Target, an ASCH domain-containing protein from unclassified Methanocorpusculaceae: MSKIILPFSQQMQAAIKDGRKCCTSRTHKKGEAGDIFSIDGQLFRITHIIEMYADSVAKELYGAEGFNSPAGFIGWWTANKGKFDPVQVLQVHFFAAVLPVQSVGFVSAAKV

Starting nanobody, numbered sequentially: EVQLVESGGGLVQAGGSLRLSCVASGIISTVKMKAWYRQPPGNERDWVATIVASITLYADSVKGRFTVSRDNAKNTLYLQMNSLEPEDTATYYCWDNKARIWGQGTLVTVSS

A model of the two together, with the target as the first chain:
């Protein structure tokens, strides 16, 4: 396993830290399963990398990507990549928190 | 507000099976991803399994032995644990990424 740099926009970094986002789809693999990356001192491990058509990601994984809808994911992709090709094969990197220092800070559901 | 309540833990001999449940209550959830974590005695919380849409993912230590599933009509997440080993002893928690909450946990003790 290696420690890698996996870039995210600030919006996506926030979604990862909040636990809302648990995967990132890229046109190429950015690491391997077992690799660790950091966001603001929090560690995350890539658990799996799988191939999926972009349309399948939009329909099935928009929430795990940090979006509220398939249209939100498609719109973001189009704005950032120029077009959305539904049959483009994407490398979907799933990840999970590793020994998070702040994991107990999520205990209170009453915290707004 | 959302509450998560884990159940189904207990004492079991090595090689045995348990089925854990996590019931979500409160505002009807639009949760896109749910996960199981476990906290072994004296250790930090570790990721176990994730279910997102039709995709299930497992930590290597439980792959082939544990199965995560979901019943959306009952707002319930399940963890079927087979071929249990003493190393599986832990408090098991479910996680709702949208509400950013943990349940209270359910203790699983696997004796040799």
């Amino acid at each position: 396993m290696s420690k890698i740099i996996l870039p995210f926009s600030q919006q996506m970094q926030a979604a990862i830290k909040d636990g809302r986002k648990c995967c990132t789809s890229r046109t190429h693999k950015k690491g391997e399963a077992g690799d660790i990356f950091s966001i603001d001192g929090q560690l995350f491990r890539i658990t799996h990398i799988i191939e999926m058509y972009a349309d399948s990601v939009a329909k099935e994984l928009y929430g795990a990507e940090g979006f509220n809808s398939p249209a939100g994911f498609i719109g973001w992709w189009t704005a950032n990549k120029g077009k959305f090709d539904p049959v483009q094969v994407l490398q979907v990197h799933f990840f999970a928190a590793v020994l998070p220092v702040q994991s107990v800070g999520f205990v209170s559901a009453a915290k707004v | 507000e959302v509450q998560l309540v884990e159940s189904g833990g207990g004492l079991v001999q090595a090689g045995g099976s348990l089925r854990l449940s996590c019931v979500a209550s409160g505002i009807i959830s639009t949760v896109k991803m749910k996960a199981w974590y476990r906290q072994p005695p004296g250790n930090e919380r570790d990721w176990v399994a994730t279910i997102v849409a039709s995709i299930t993912l497992y930590a290597d230590s439980v792959k082939g032995r544990f199965t995560v599933s979901r019943d959306n009509a009952k707002n319930t997440l399940y963890l079927q644990m087979n071929s249990l080993e003493p190393e599986d002893t832990a408090t098991y928690y479910c996680w709702d990424n949208k509400a950013r909450i943990w349940g209270q946990g359910t203790l699983v003790t696997v004796s040799s």

The target site includes a hydrophobic patch (Met52, Leu61, Phe94) bordered by His48 and Glu60, a loop around Gly19, and a stretch around Pro100. Initially, the binder's CDR2 covers the patch and its CDR3 meets the loop. All structures and binding outcomes here are computed rather than measured.

## Mutant 1

What does Ile55Phe do to the interaction with the target?

Result: Nothing notable; the predicted interaction holds. Like isoleucine, the ring packs against target Met52, Leu61 and Phe94. It also reaches target Ile50, without evident benefit.

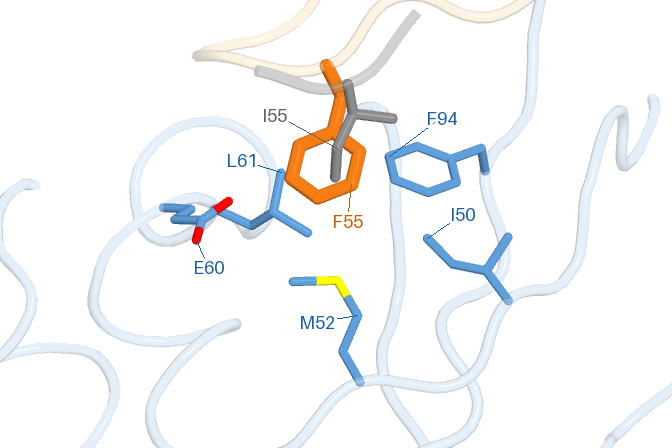
Ile55Phe (old side chain gray, new orange) with target Ile50, Met52, Leu61 and Phe94 (blue). Only one of the repeated predictions is pictured each time, with dashes for its possible hydrogen bonds; the text goes by what most predictions agree on, which may be fewer bonds.

## Mutant 2

Should I prioritize Leu57Gln?

Result: No; predicted binding falls. Leucine lies against target His48 and Phe94, where a polar amide probably fits poorly. The mutant has no reliable pose.

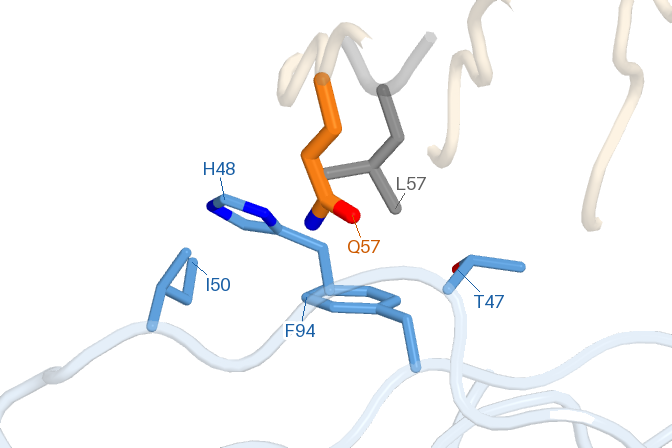
Leu57Gln with target His48 and Phe94.

## Mutant 3

Does Lys32Gly outperform the running best?

Result: No, they are predicted to perform alike. This CDR1 lysine only grazes target Tyr62, and glycine makes no lasting contact. The pose shifts, separating binder Trp102 from target Val107.

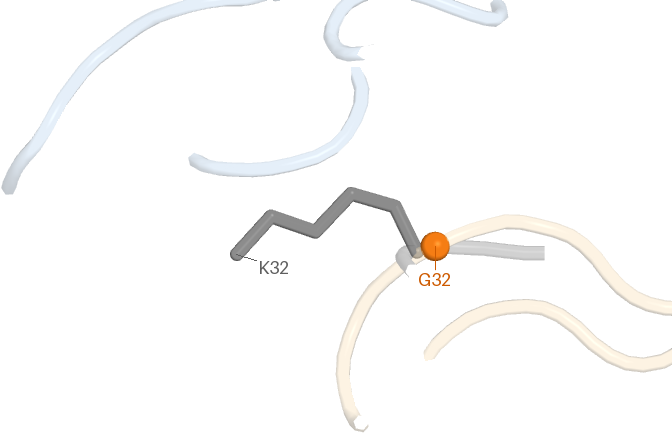
Lys32Gly, the old binder overlaid on the new pose.

## Mutant 4

Briefly: Val52Phe, Asn97Asp, Arg100Tyr and binding?

Result: They impair predicted binding, leaving the pose uncertain. Previously, Val52 rests on target Phe94, Asn97 hydrogen-bonds to the target Gly19 backbone, and Arg100 meets target Asp18 and Phe106. Aspartate lacks asparagine's donor group, one possible cause among several.

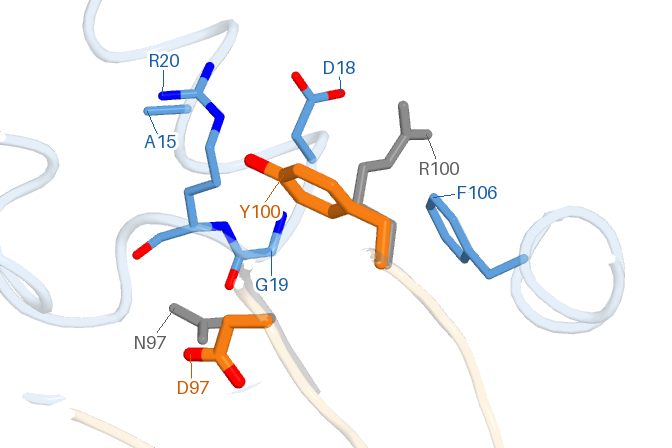
Arg100Tyr and Asn97Asp on the earlier pose, with target Asp18, Gly19 and Phe106.

## Mutant 5

Is the mutant with Ser29Asp, Lys98Arg, Ala99Arg and Arg100Gln predicted to bind more strongly?

Result: Yes, and it becomes the running best. In a shifted pose, Arg98 hydrogen-bonds to the target Asp18 backbone and lies against target Arg20, where lysine had no stable contact. Gln100 trades arginine's packing for glancing contacts around target Lys17; positions 29 and 99 remain unengaged. Arg98 may help, but is not tested alone.

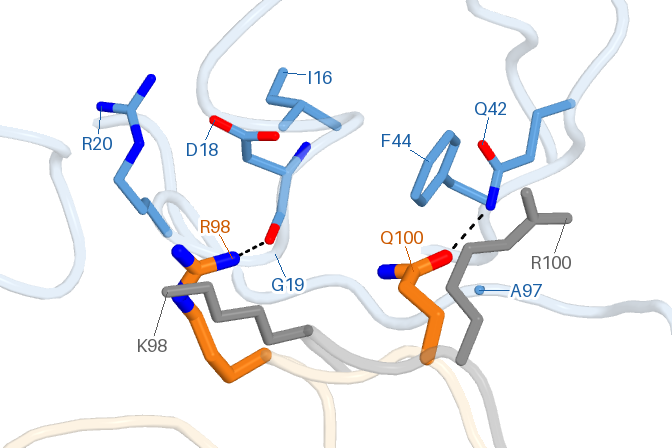
Arg100Gln and Lys98Arg with target Asp18, Gly19 and Arg20, the old binder overlaid on the new pose.

## Mutant 6

What do Ser54Ile, Ile55Ala, Asn97Pro and Arg98Phe do to the interaction?

Result: They greatly loosen the predicted interaction, and no dependable pose emerges. The new side chains cannot supply the hydrogen bonds to target Glu60, Gly19 and Asp18, and alanine offers the hydrophobic patch less surface.

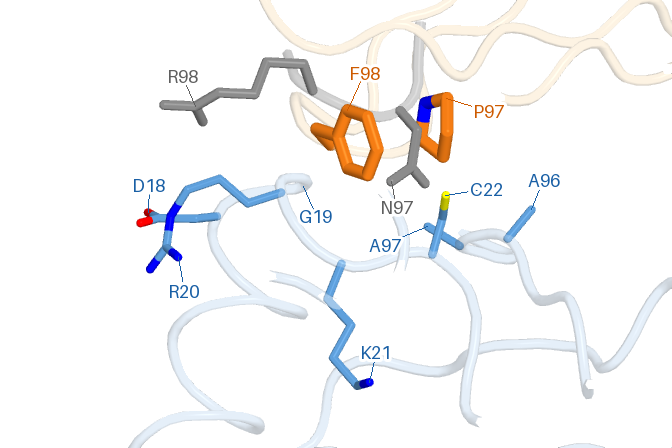
Arg98Phe and Asn97Pro on the earlier pose, with target Asp18, Gly19 and Arg20.

## Mutant 7

Should I prioritize Leu57Pro with Tyr58Arg, Asn97Asp and Arg98Lys?

Result: No; expected binding falls and the pose is unresolved. Tyr58 only brushes target His48, so likelier causes are losing Leu57 against target Phe94, or the Asn97 and Arg98 bonds to the target loop.

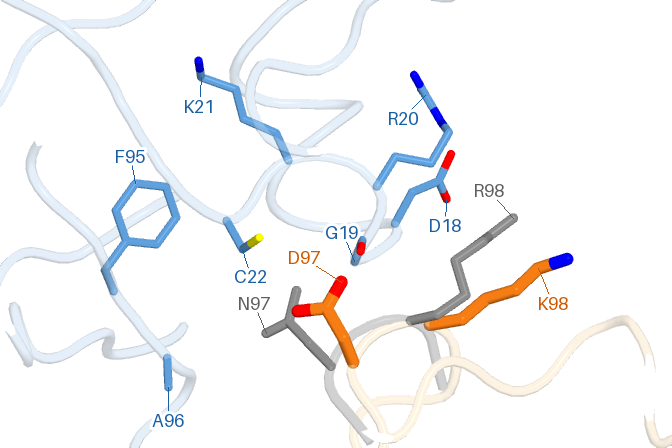
Asn97Asp and Arg98Lys on the earlier pose, with target Asp18, Gly19 and Arg20.

## Mutant 8

Does the mutant with Ile28Leu, Lys34Leu and Ile101Met outperform the running best?

Result: Yes, by a wide predicted margin, and it is carried forward. Met101 reaches target Val107, whereas Ile101 had lost its foothold. CDR1 positions 28 and 34 make no lasting contact before or after. The pose shifts, bringing binder Tyr37 and Trp95 onto target Pro100, and binder Glu44 onto target Leu99.

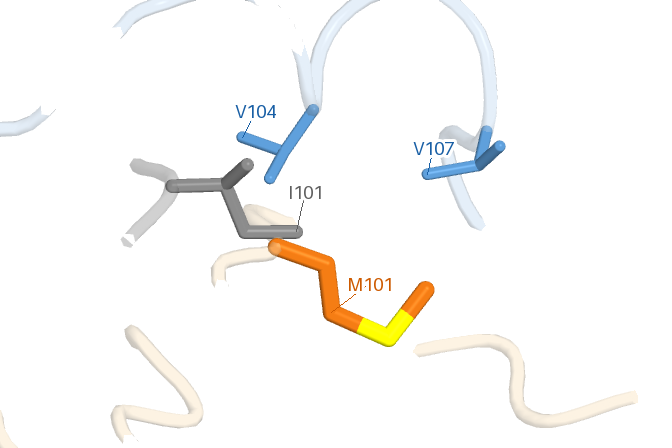
Ile101Met with target Val104 and Val107.

## Mutant 9

Briefly: Asn97Val and binding?

Result: It severely impairs predicted binding, with no trustworthy pose. Valine's side chain cannot hydrogen-bond to the target Gly19 backbone, suggesting that asparagine's amide anchors CDR3.

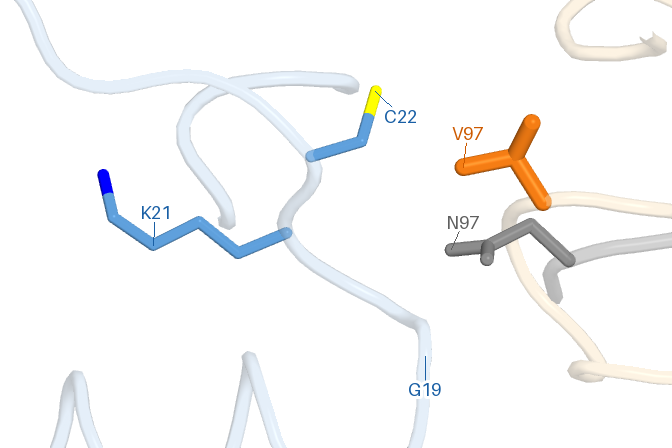
Asn97Val with target Gly19, Lys21 and Cys22.

## Mutant 10

Is the mutant with Tyr58His, Asn97Pro and Arg99Tyr predicted to bind more strongly?

Result: No, far more weakly. Pro97 touches target Gly19 without the hydrogen bond, and position 99 stays unengaged. The shifted pose loses the Tyr37, Trp95 and Glu44 contacts. New bonds from His58 to target His48 and Gln100 to target Lys17 apparently cannot compensate.

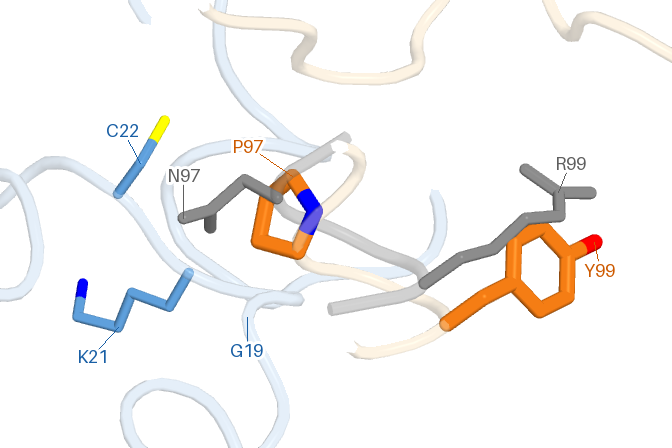
Asn97Pro and Arg99Tyr with target Gly19, Lys21 and Cys22.

## Mutant 11

What does Val52Gly do to the interaction?

Result: It loosens the predicted interaction sharply. Valine packs against target Cys22 and Phe94; glycine holds neither, and the binder docks differently. This small hydrophobic side chain probably helps seat CDR2.

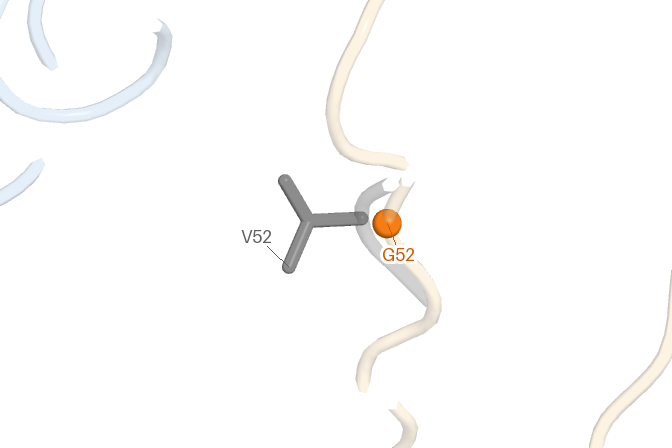
Val52Gly, the old binder overlaid on the new pose.

## Mutant 12

Should I prioritize Leu34Lys?

Result: No; predicted binding falls steeply. Neither residue steadily touches the target, yet the pose shifts and the Tyr37, Trp95 and Glu44 contacts gained in mutant 8 disappear. This isolated reversal suggests that Leu34 contributes indirectly, perhaps through packing within the nanobody.

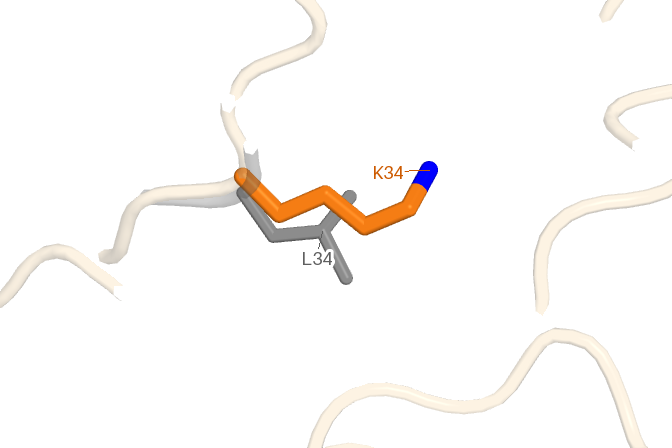
Leu34Lys, with no target residue close enough to draw.

## Mutant 13

Does the mutant with Asp29Ser, Lys32His, Met33Arg and Met101Ile outperform the running best?

Result: No, it is predicted to underperform badly and lacks a credible pose. Positions 29 and 32 had no stable contacts, but Met33 sat against target Arg20, Cys22 and Ala64, and Met101 against target Val107. Placing arginine beside target Arg20 may cause repulsion.

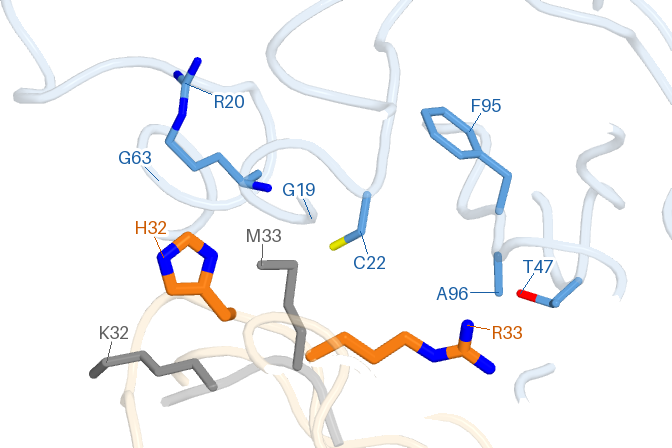
Met33Arg and Lys32His with target Arg20, Cys22 and Gly63.

## Mutant 14

Briefly: Met33Ser and binding?

Result: It impairs predicted binding. Serine still touches target Cys22 but loses target Arg20 and Ala64, so methionine's long, uncharged side chain seems to fill this space better.

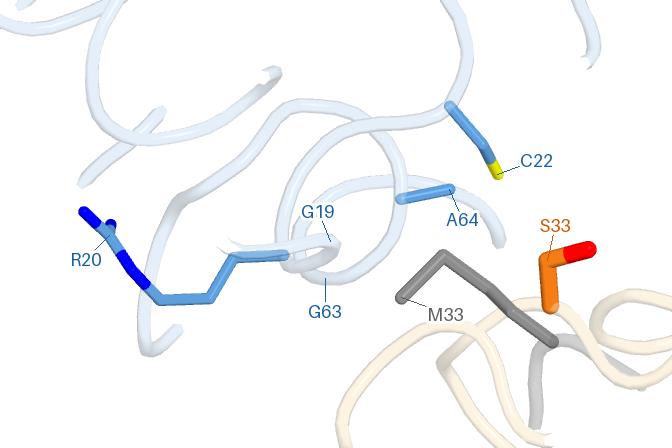
Met33Ser with target Arg20, Cys22 and Ala64.

## Mutant 15

Is the mutant with Tyr58Gly, Asn97Tyr, Arg98Phe and Met101Phe predicted to bind more strongly?

Result: No, much more weakly. Tyr97 lacks the bond to target Gly19, Phe101 misses target Val107, and Phe98, like arginine in the running best, only skims the loop. Gly58 gains a backbone bond to target His48, but the pose shifts and sheds the target Leu99 and Pro100 contacts. Blame cannot be apportioned.

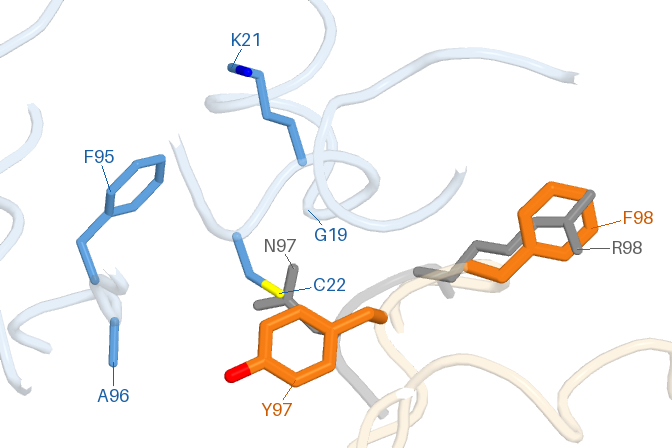
Asn97Tyr and Arg98Phe with target Gly19, Lys21 and Cys22.

## Mutant 16

What does Lys32Gly do to the interaction in the current running best?

Result: It greatly tightens the predicted interaction and is kept. Neither residue has a lasting target contact, so contacts do not explain the gain. Glycine may let CDR1 settle differently, in a way that offered no advantage in mutant 3's background.

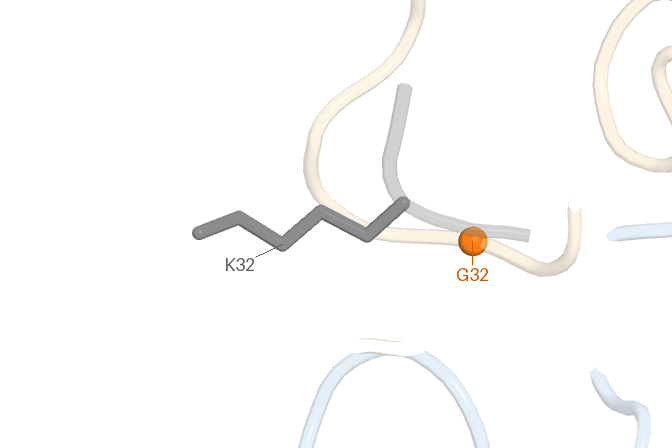
Lys32Gly, with no target residue in range.

## Mutant 17

Should I prioritize Val52Ile with Ser54Pro and Leu57Tyr?

Result: No; expected binding drops heavily and the pose is indeterminate. Proline removes the hydroxyl that bonds to target Glu60, while larger residues at 52 and 57 may crowd target Phe94 and His48.

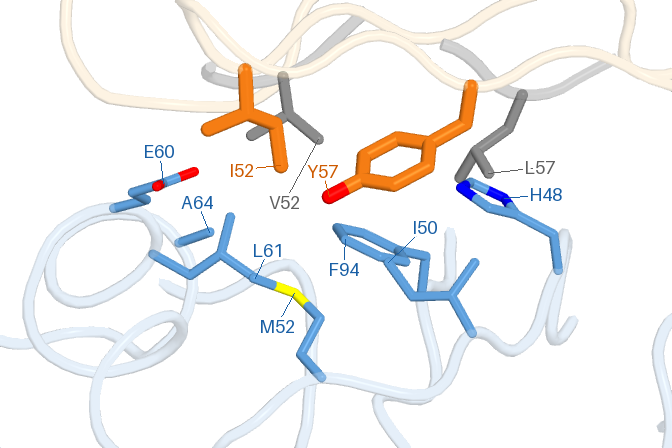
Leu57Tyr and Val52Ile with target His48, Glu60 and Phe94.

## What the target wants

The overall best is mutant 16: EVQLVESGGGLVQAGGSLRLSCVASGILDTVGMLAWYRQPPGNERDWVATIVASITLYADSVKGRFTVSRDNAKNTLYLQMNSLEPEDTATYYCWDNRRQMWGQGTLVTVSS

It carries Ile28Leu, Ser29Asp, Lys32Gly, Lys34Leu, Lys98Arg, Ala99Arg, Arg100Gln and Ile101Met. Its interface is modelled confidently, and its predicted binding far exceeds the starting design's.

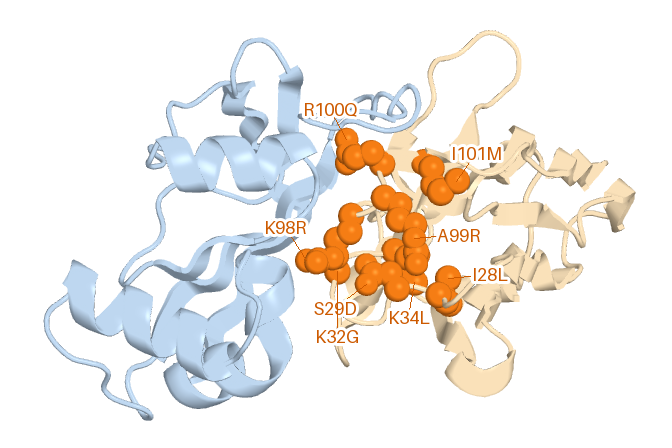
The final complex, target pale blue and binder pale orange, with side chains changed from the start as orange spheres.

The predictions favor hydrophobic binder residues around target Phe94: Val52, Leu57, and isoleucine or phenylalanine at 55. They also favor Met33 against target Cys22 and the amide of Asn97 at the target Gly19 backbone. Ser54 bonds to target Glu60 and Arg98 lies against target Arg20, though neither is tested alone.

In the final model, binder Tyr37, Trp95 and Trp102 gather on target Pro100, with Gln100, Met101 and Trp102 engaging target Gln102 and Ser103. Leu34 appears to support the Pro100 contacts indirectly, and Gly32 helps in this background.

The predictions argue against replacing Asn97, shrinking binder Val52 or Met33, making Leu57 polar, or returning lysine to position 34.